Client: The target is the (S)-ureidoglycine aminohydrolase cupin domain-containing protein from Glycine subgen. Soja.

Target sequence: MTPNKLYFHLSPDLTTVFFHLTPELTMSVESKPTELRLLELGVISWTKWGRAPGQYESHTEAQETYFLLRGRVKFIPKDSTYDPIEFGAGDLVTIPKGLTCTWDISVAVDAHYKFQP

Starting minibinder: SALSPEEEARQYSNILMDQMARFASAPDMSPEERLRILRRRLRFMAGLTEAQAEEIAREAIRLMEAGEFNEEVAERLGERVLEFARRNRQ

Backbone model:
Amino acid sequence: MTPNKLYFHLSPDLTTVFFHLTPELTMSVESKPTELRLLELGVISWTKWGRAPGQYESHTEAQETYFLLRGRVKFIPKDSTYDPIEFGAGDLVTIPKGLTCTWDISVAVDAHYKFQP
Amino acid sequence: SALSPEEEARQYSNILMDQMARFASAPDMSPEERLRILRRRLRFMAGLTEAQAEEIAREAIRLMEAGEFNEEVAERLGERVLEFARRNRQ
Repeated sequence: MTPNKLYFHLSPDLTTVFFHLTPELTMSVESKPTELRLLELGVISWTKWGRAPGQYESHTEAQETYFLLRGRVKFIPKDSTYDPIEFGAGDLVTIPKGLTCTWDISVAVDAHYKFQP
Repeated sequence: SALSPEEEARQYSNILMDQMARFASAPDMSPEERLRILRRRLRFMAGLTEAQAEEIAREAIRLMEAGEFNEEVAERLGERVLEFARRNRQ
């Protein structure tokens, strides 16, 4: 089944884009969360991870949240009639459980991440 | 910006610890599903080849199922992941 690509919307404060990939799967990108918000989430204690430029297939076995310190990513869901979803440095990204995708990394990623934030 | 070998190995040790904690919270997951998940994770997170990822994943899961997976094991396996990852970049 082709994912429903008809809908995305912004949060009321215009900082977060929600991508409704299917009725069951929603991804979000929050631009430049405040330092207070990052502290409240506990981002500094999340596992660190880095990845060089390249194209990498991923499948999420649980919801994953990434905060990018550096990077530029074109994120491509497997049923890719979507335009790539772009995110980079300063973005807090939540990827739903059960999504197969490609990360097309053009600037090396340096991030903190957590399962099921 | 560049991680030392020690920092990179610790990163891989932590990735393994995270994944083992996930498996422990899902006791009904089959051994085959655990292997598939950890292989894919190692390929994505560390850039291991399929064969390298399978080698590390089988050992980690074998030790977990035997009740022998701990921080010392994670450090040892993390160093092996580092060796593979750096070899693949050379």

Consultant: Every structure and binding outcome we discuss comes from computer prediction rather than measurement.

Client: Tell me what arginine in place of the binder's Ala21 does to affinity for the target.

Consultant: Raises it greatly, by prediction, so this candidate becomes the parent, the design that further swaps build on. Neither residue keeps a steady hold on the target from this spot in helix 1, so the contacts don't explain the gain.

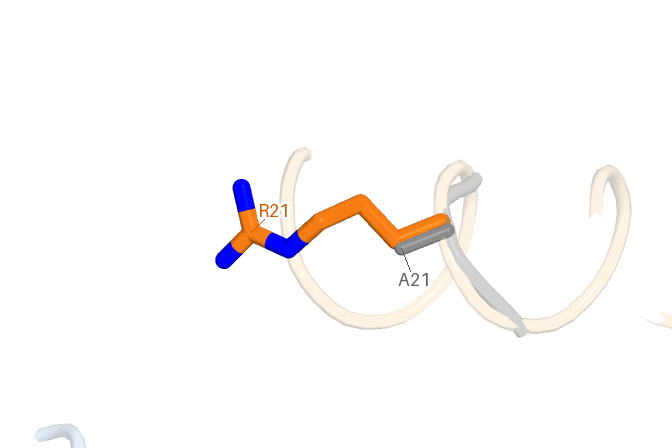
Arginine (orange) in place of Ala21 (gray), with no target residue, otherwise drawn in blue, near enough to appear. The close-ups each come from a single predicted structure, whose polar contacts are dashed; a bond that most other predictions lack is treated as absent in the text.

Client: Would methionine in place of Gln19, in helix 1, hurt how this binder sticks to the target?

Consultant: Yes, it's predicted to hurt badly. Methionine settles against the target's Phe115, which glutamine only grazes, and binder Met45 gains contact with target Tyr66. But binder Asp18 loses its contact with Phe115 and its hydrogen bond to target Tyr113, which may cost more than the new packing returns.

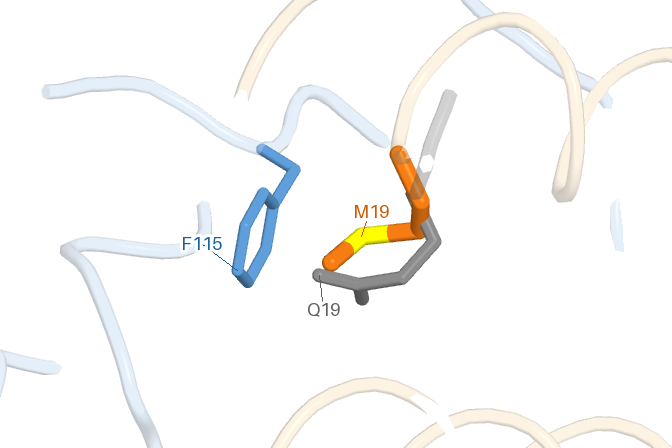
Methionine in place of Gln19, beside the target's Phe115.

Client: Tell me plainly whether arginine in place of Ser1 helps or harms the binder's binding.

Consultant: Neither, really, in the prediction, so the parent keeps serine. Either residue at this end of the chain only brushes the target's Arg70.

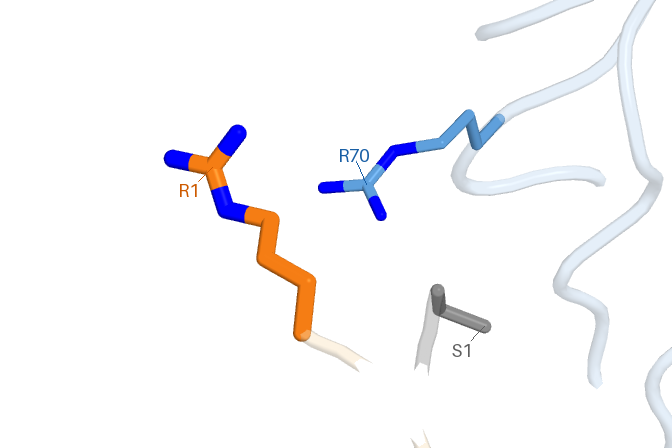
Arginine in place of Ser1 near target Arg70, with the old binder overlaid on the new pose.

Client: What do tyrosines in place of both Gln11 and Arg22 do to the binder's affinity?

Consultant: They lower predicted affinity. In helix 1, Tyr11 lies against the target's Lys48 and Trp49 but lacks glutamine's hydrogen bond to the backbone of target Gly50. Tyr22 keeps target Phe115 and adds Pro117, while binder Asp18 slips off Phe115. The missing hydrogen bond is a plausible cause, though the swaps can't be judged separately.

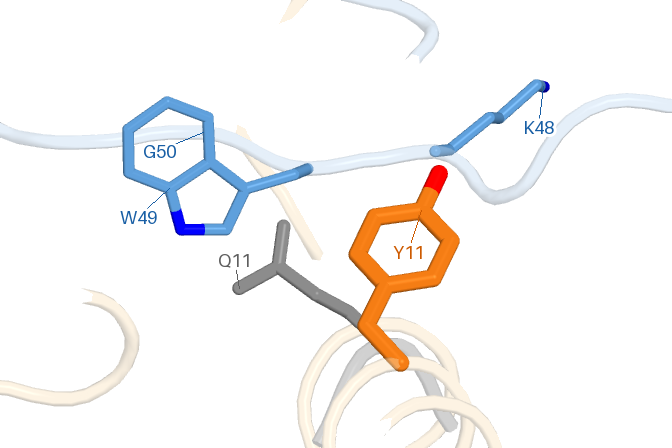
Tyrosine in place of Gln11, with the target's Lys48, Trp49 and Gly50.

Client: Would methionines in place of Gln19 and Arg43 hurt the binder's hold?

Consultant: Yes, they're expected to hurt. Position 43, in helix 2, only skims target Arg51 either way. Met19 again meets target Phe115, and the binder's Arg22 and Ile37 gain contacts around that residue. Yet binder Asp18 again loses its hydrogen bond to target Tyr113 and its contact with Phe115, suggesting the same poor trade.

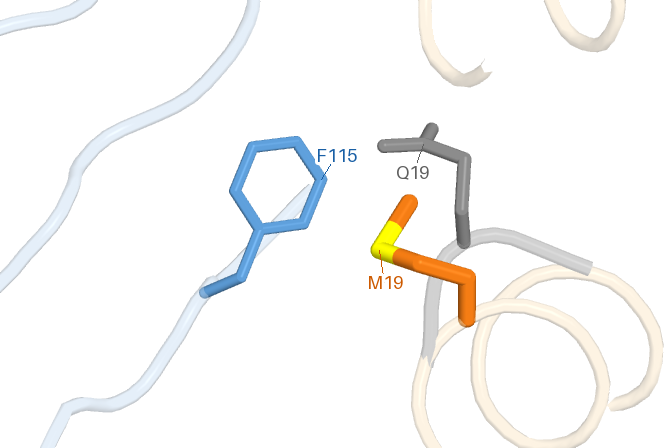
Methionine in place of Gln19, next to target Phe115.

Client: Tell me plainly whether tyrosine in place of the binder's Phe44 helps or harms binding.

Consultant: Harms it severely, the prediction says. From helix 2, Phe44 nestles among the target's Trp49, Tyr56, Ser58 and Trp103, while its backbone hydrogen-bonds to target Arg51. With tyrosine, the binder can't be placed reliably. I infer that this largely aromatic pocket accommodates the added hydroxyl poorly.

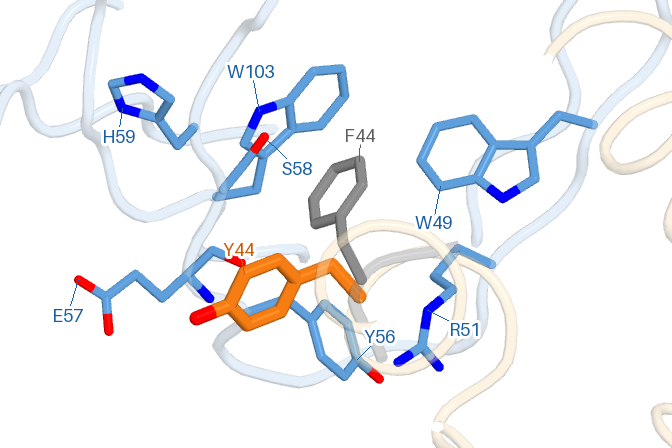
Tyrosine in place of Phe44, overlaid on the earlier pose among target residues including Trp49, Tyr56, Ser58 and Trp103.

Client: Tell me what phenylalanine in place of Arg22, plus phenylalanine in place of Met64, does to the binder's affinity.

Consultant: Raises it, as modelled, and both swaps join Arg21 in the parent. Arg22 rests on target Phe115, whereas Phe22 also reaches the target's Glu61 and Pro117, although binder Arg41 loses contact with Phe115. A flat, nonpolar ring plausibly suits the phenylalanine and proline there. Position 64, in helix 3, has no lasting target contact before or after, but it may still contribute.

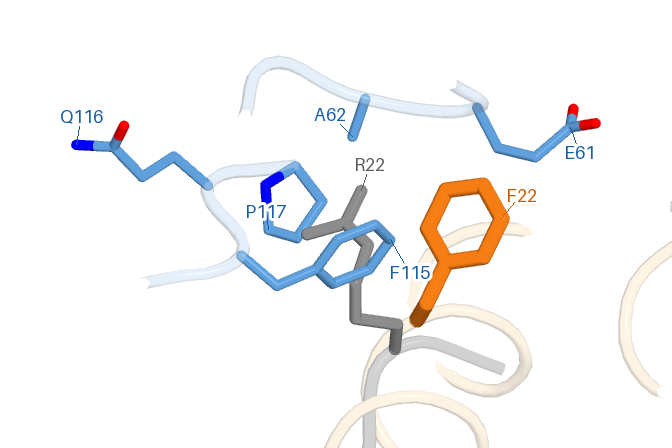
Phenylalanine in place of Arg22, with target residues including Glu61, Phe115 and Pro117.

Client: Would leucine in place of Asp18 hurt how the binder sticks?

Consultant: Yes, it's predicted to hurt a great deal. In this parent, Asp18 sits lightly against the target's Thr47, Tyr113 and Phe115. Leucine presses more closely on both rings, so lost packing isn't the explanation. Perhaps a small, charged residue better suits the nearby threonine and tyrosine hydroxyls.

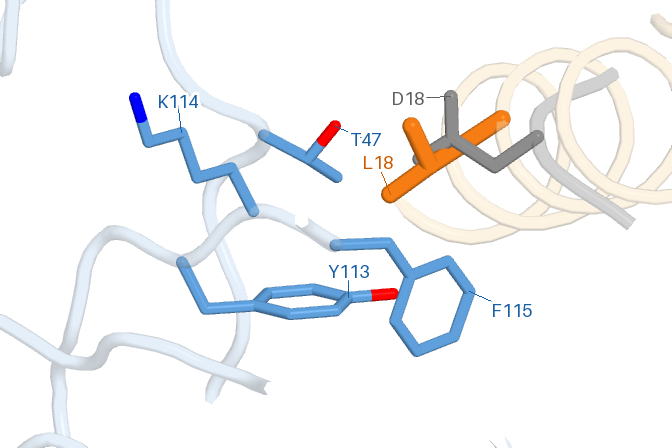
Leucine in place of Asp18, with the target's Thr47, Tyr113, Lys114 and Phe115.

Client: Plainly, does histidine in place of Asn14, with tyrosine in place of Arg36, help or harm the binder?

Consultant: Harms predicted binding, by a wide margin. Position 14, in helix 1, grazes target Thr47 either way, while position 36, in helix 2, loses its faint contact with target Glu61. Binder Arg40 also loses its salt bridge to Glu61, and Phe22 leaves target Pro117. Weaker charge pairing may matter, but neither swap can be singled out.

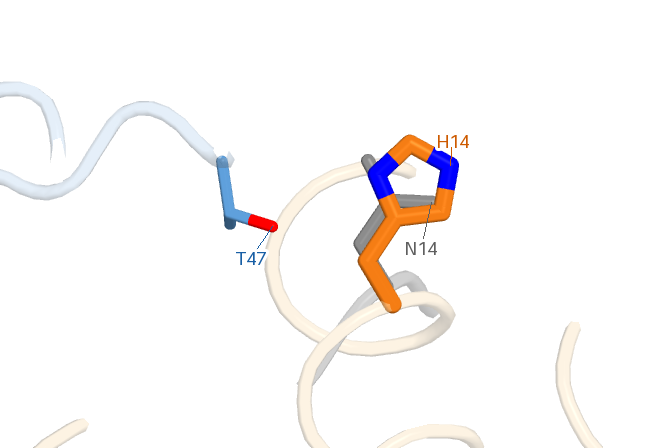
Histidine in place of Asn14, near target Thr47.

Client: On the current parent, what does methionine in place of Gln19 do to affinity?

Consultant: Raises the computed affinity, and Met19 is carried forward. Both residues lie against target Phe115 here, and binder Arg41 regains its contact with that ring. The same swap fares badly before Phe22 and Phe64 arrive. One possible reason for the reversal is that binder Asp18 now has no steady hydrogen bond to target Tyr113 left to lose.

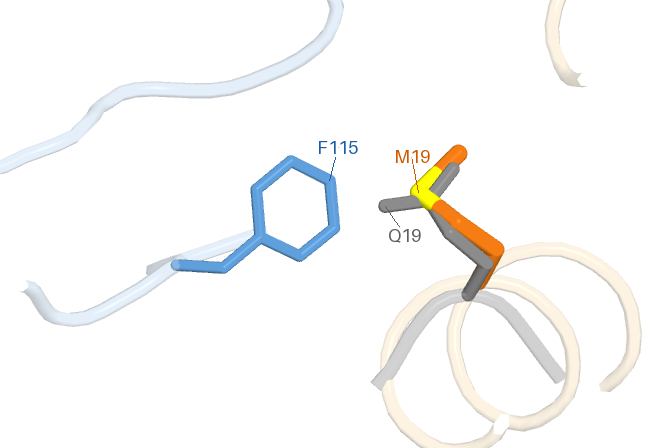
Methionine in place of Gln19, alongside the target's Phe115.

Client: Would alanine in place of Ile15, together with tyrosine in place of Phe44, hurt the binder's grip?

Consultant: Yes, the predicted loss is large. The parent's Ile15, in helix 1, only brushes target Tyr113, while Phe44 occupies the aromatic pocket. This candidate has no dependable bound arrangement. Tyr44 is damaging on its own in an earlier parent, making it the likelier cause.

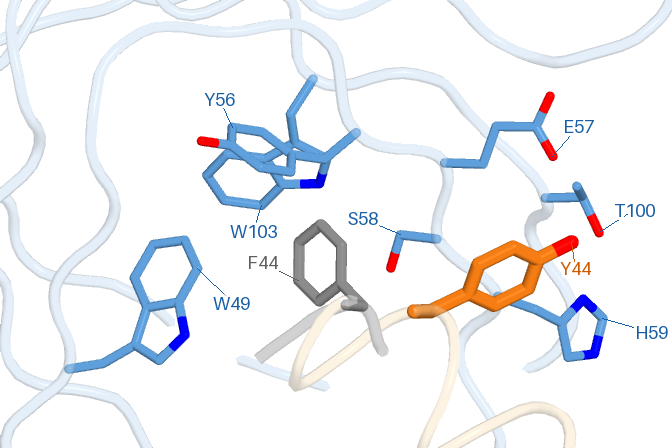
Tyrosine in place of Phe44, with target residues including Trp49, Tyr56, His59 and Trp103.

Client: Tell me plainly whether isoleucine in place of the binder's Phe44 helps or harms.

Consultant: Harms expected binding greatly. Isoleucine keeps the backbone hydrogen bond to target Arg51 and the contact with Ser58, but loses the target's Trp49, Tyr56 and Trp103. Binder Arg43 also loses its backbone hydrogen bond to Arg51. Being hydrophobic seems insufficient, since a short, branched chain lacks a ring's reach and flat face.

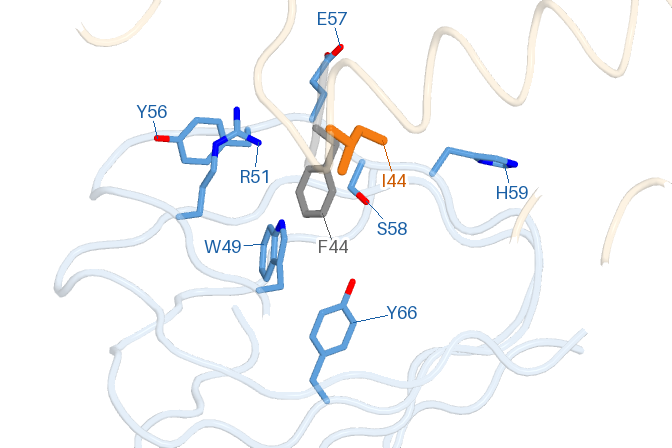
Isoleucine in place of Phe44, with target residues including Trp49, Arg51, Tyr56 and Ser58.

Client: Tell me what phenylalanine in place of the binder's Asp18 does to affinity.

Consultant: Lowers it sharply, by prediction. The ring touches target Phe115, as aspartate does, but binder Met19 loses its own contact there. A new hydrogen bond from binder Arg40 to target His59 doesn't rescue the candidate. As with leucine, giving up a small, charged side chain may be the problem.

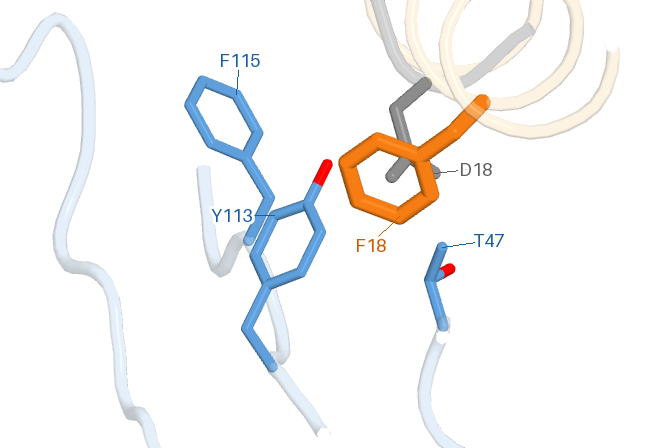
Phenylalanine in place of Asp18, with the target's Thr47, Tyr113 and Phe115.

Client: Would methionine in place of Glu7, in helix 1, hurt how the binder sticks?

Consultant: No, no real effect is predicted, and the parent keeps Glu7. Glutamate forms a salt bridge with target Lys48, whereas methionine finds no steady partner. That bridge seems to add little, as often happens when water competes for the charges.

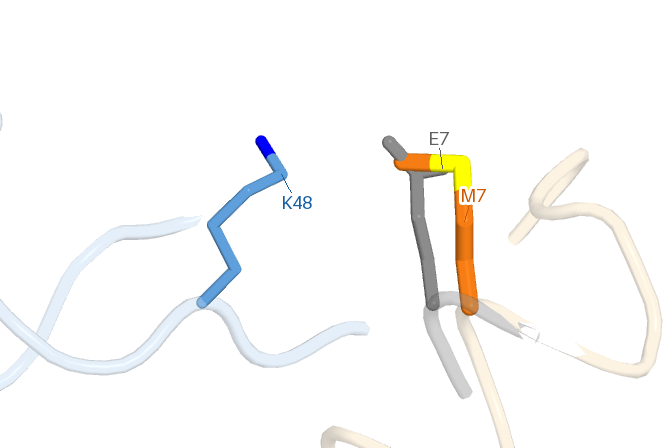
Methionine in place of Glu7, with target Lys48.

Client: Does isoleucine in place of Arg40, with leucine in place of Phe44, help or harm the binder's binding?

Consultant: Harms it heavily, as modelled. The swaps remove both the pocket's ring and an arginine that leans on target His59 and pairs with Glu61. No trustworthy placement emerges, so I can't describe new contacts or divide the blame.

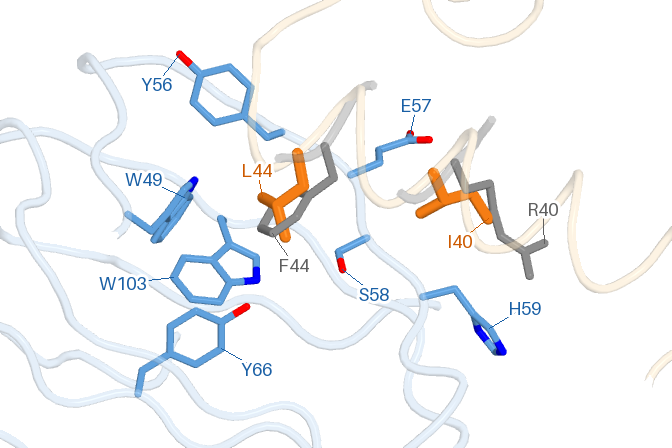
Leucine in place of Phe44 and isoleucine in place of Arg40, with target residues including Trp49, Tyr56, His59 and Trp103.

Client: What do leucine in place of Asp18 and valine in place of Ile37 do to the binder's affinity?

Consultant: They lower it steeply in the prediction. Valine preserves isoleucine's contact from helix 2 to target Glu61, and Leu18 adds target Tyr113 to its contact with Phe115. Farther off, the binder's Leu3 and Glu7 both let go of target Lys48. The result fits the earlier loss with Leu18 alone, leaving valine's effect unknown.

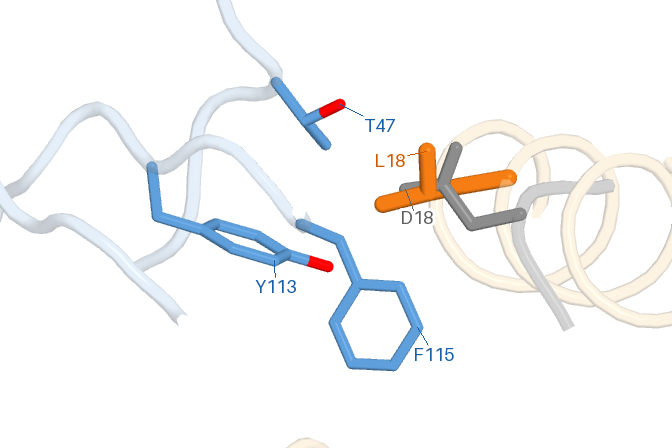
Leucine in place of Asp18, beside target Thr47, Tyr113 and Phe115.

Client: Would alanine in place of Ser1, plus tyrosine in place of Phe44, hurt the binder's hold?

Consultant: Yes, it's expected to hurt badly. Position 1 merely trades a glancing contact with target Arg70 for one with Asp110. Tyr44 keeps the target's Arg51 and Ser58 and hydrogen-bonds to Glu64, but loses all three aromatic partners. Binder Leu3 also leaves target Lys48, and binder Arg43 loses its backbone bond to Arg51. The new hydrogen bond appears a poor substitute for aromatic packing.

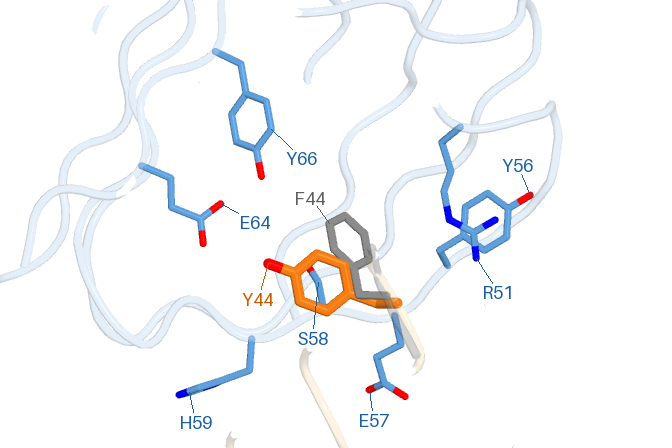
Tyrosine in place of Phe44, with target residues including Arg51, Ser58 and Glu64.

Client: Tell me plainly whether tyrosine in place of Phe22, with lysine in place of Arg41, helps or harms the binder.

Consultant: Harms its predicted binding. Tyr22 holds the target's Phe115 and Pro117 but loses Glu61. In helix 2, Lys41 preserves the salt bridge to target Glu64 and gains a hydrogen bond to Tyr113, but lacks arginine's contact with Phe115. Each conservative swap sheds some packing, and either could be responsible.

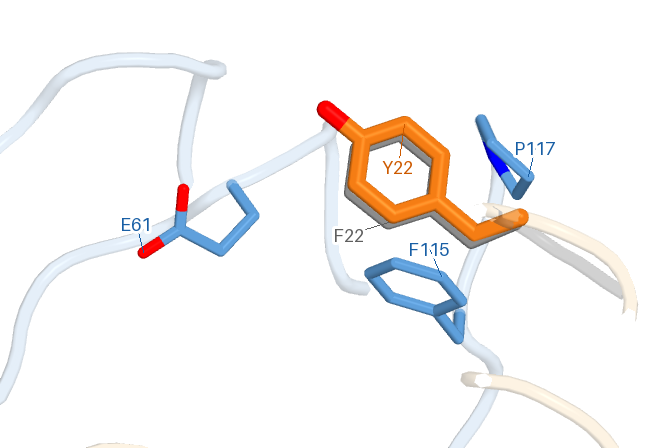
Tyrosine in place of Phe22, with the target's Glu61, Phe115 and Pro117.

Client: Which design comes out best overall?

Consultant: The parent carrying Met19, Arg21, Phe22 and Phe64. It is predicted to bind far better than the starting design, and its interface is modelled with confidence.

Its sequence is: SALSPEEEARQYSNILMDMMRFFASAPDMSPEERLRILRRRLRFMAGLTEAQAEEIAREAIRLFEAGEFNEEVAERLGERVLEFARRNRQ

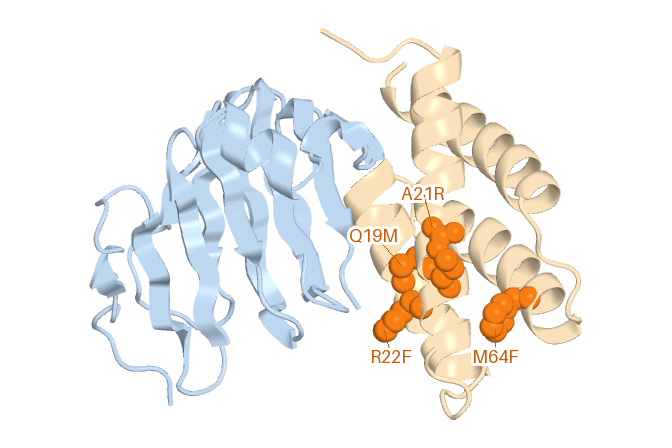
The final complex, with the target pale blue, the binder pale orange and side chains that differ from the start as orange spheres.

Client: So what does this target want from a binder?

Consultant: Most clearly, the predictions favor phenylalanine at binder position 44, among the target's Trp49, Tyr56, Ser58 and Trp103. Beside it, Met45 lies against target Trp49 and Tyr113, and the backbone of binder residues 43 to 45 hydrogen-bonds to target Arg51 and Trp49. The favored design also keeps Arg40 and Arg41 opposite the target's Glu61 and Glu64, and Gln11 bonded to target Gly50, though those three are only ever changed alongside other swaps.

Around target Phe115, the predictions favor a small, charged Asp18 with nonpolar Met19 and Phe22, but methionine helps only once Phe22 and Phe64 are present. Arg21 is strongly favored for reasons the contacts don't reveal, while positions 1 and 7 look tolerant.

They argue against tyrosine or aliphatic residues at 44, against bulky hydrophobic residues at 18, and against assuming that an added contact means a better design.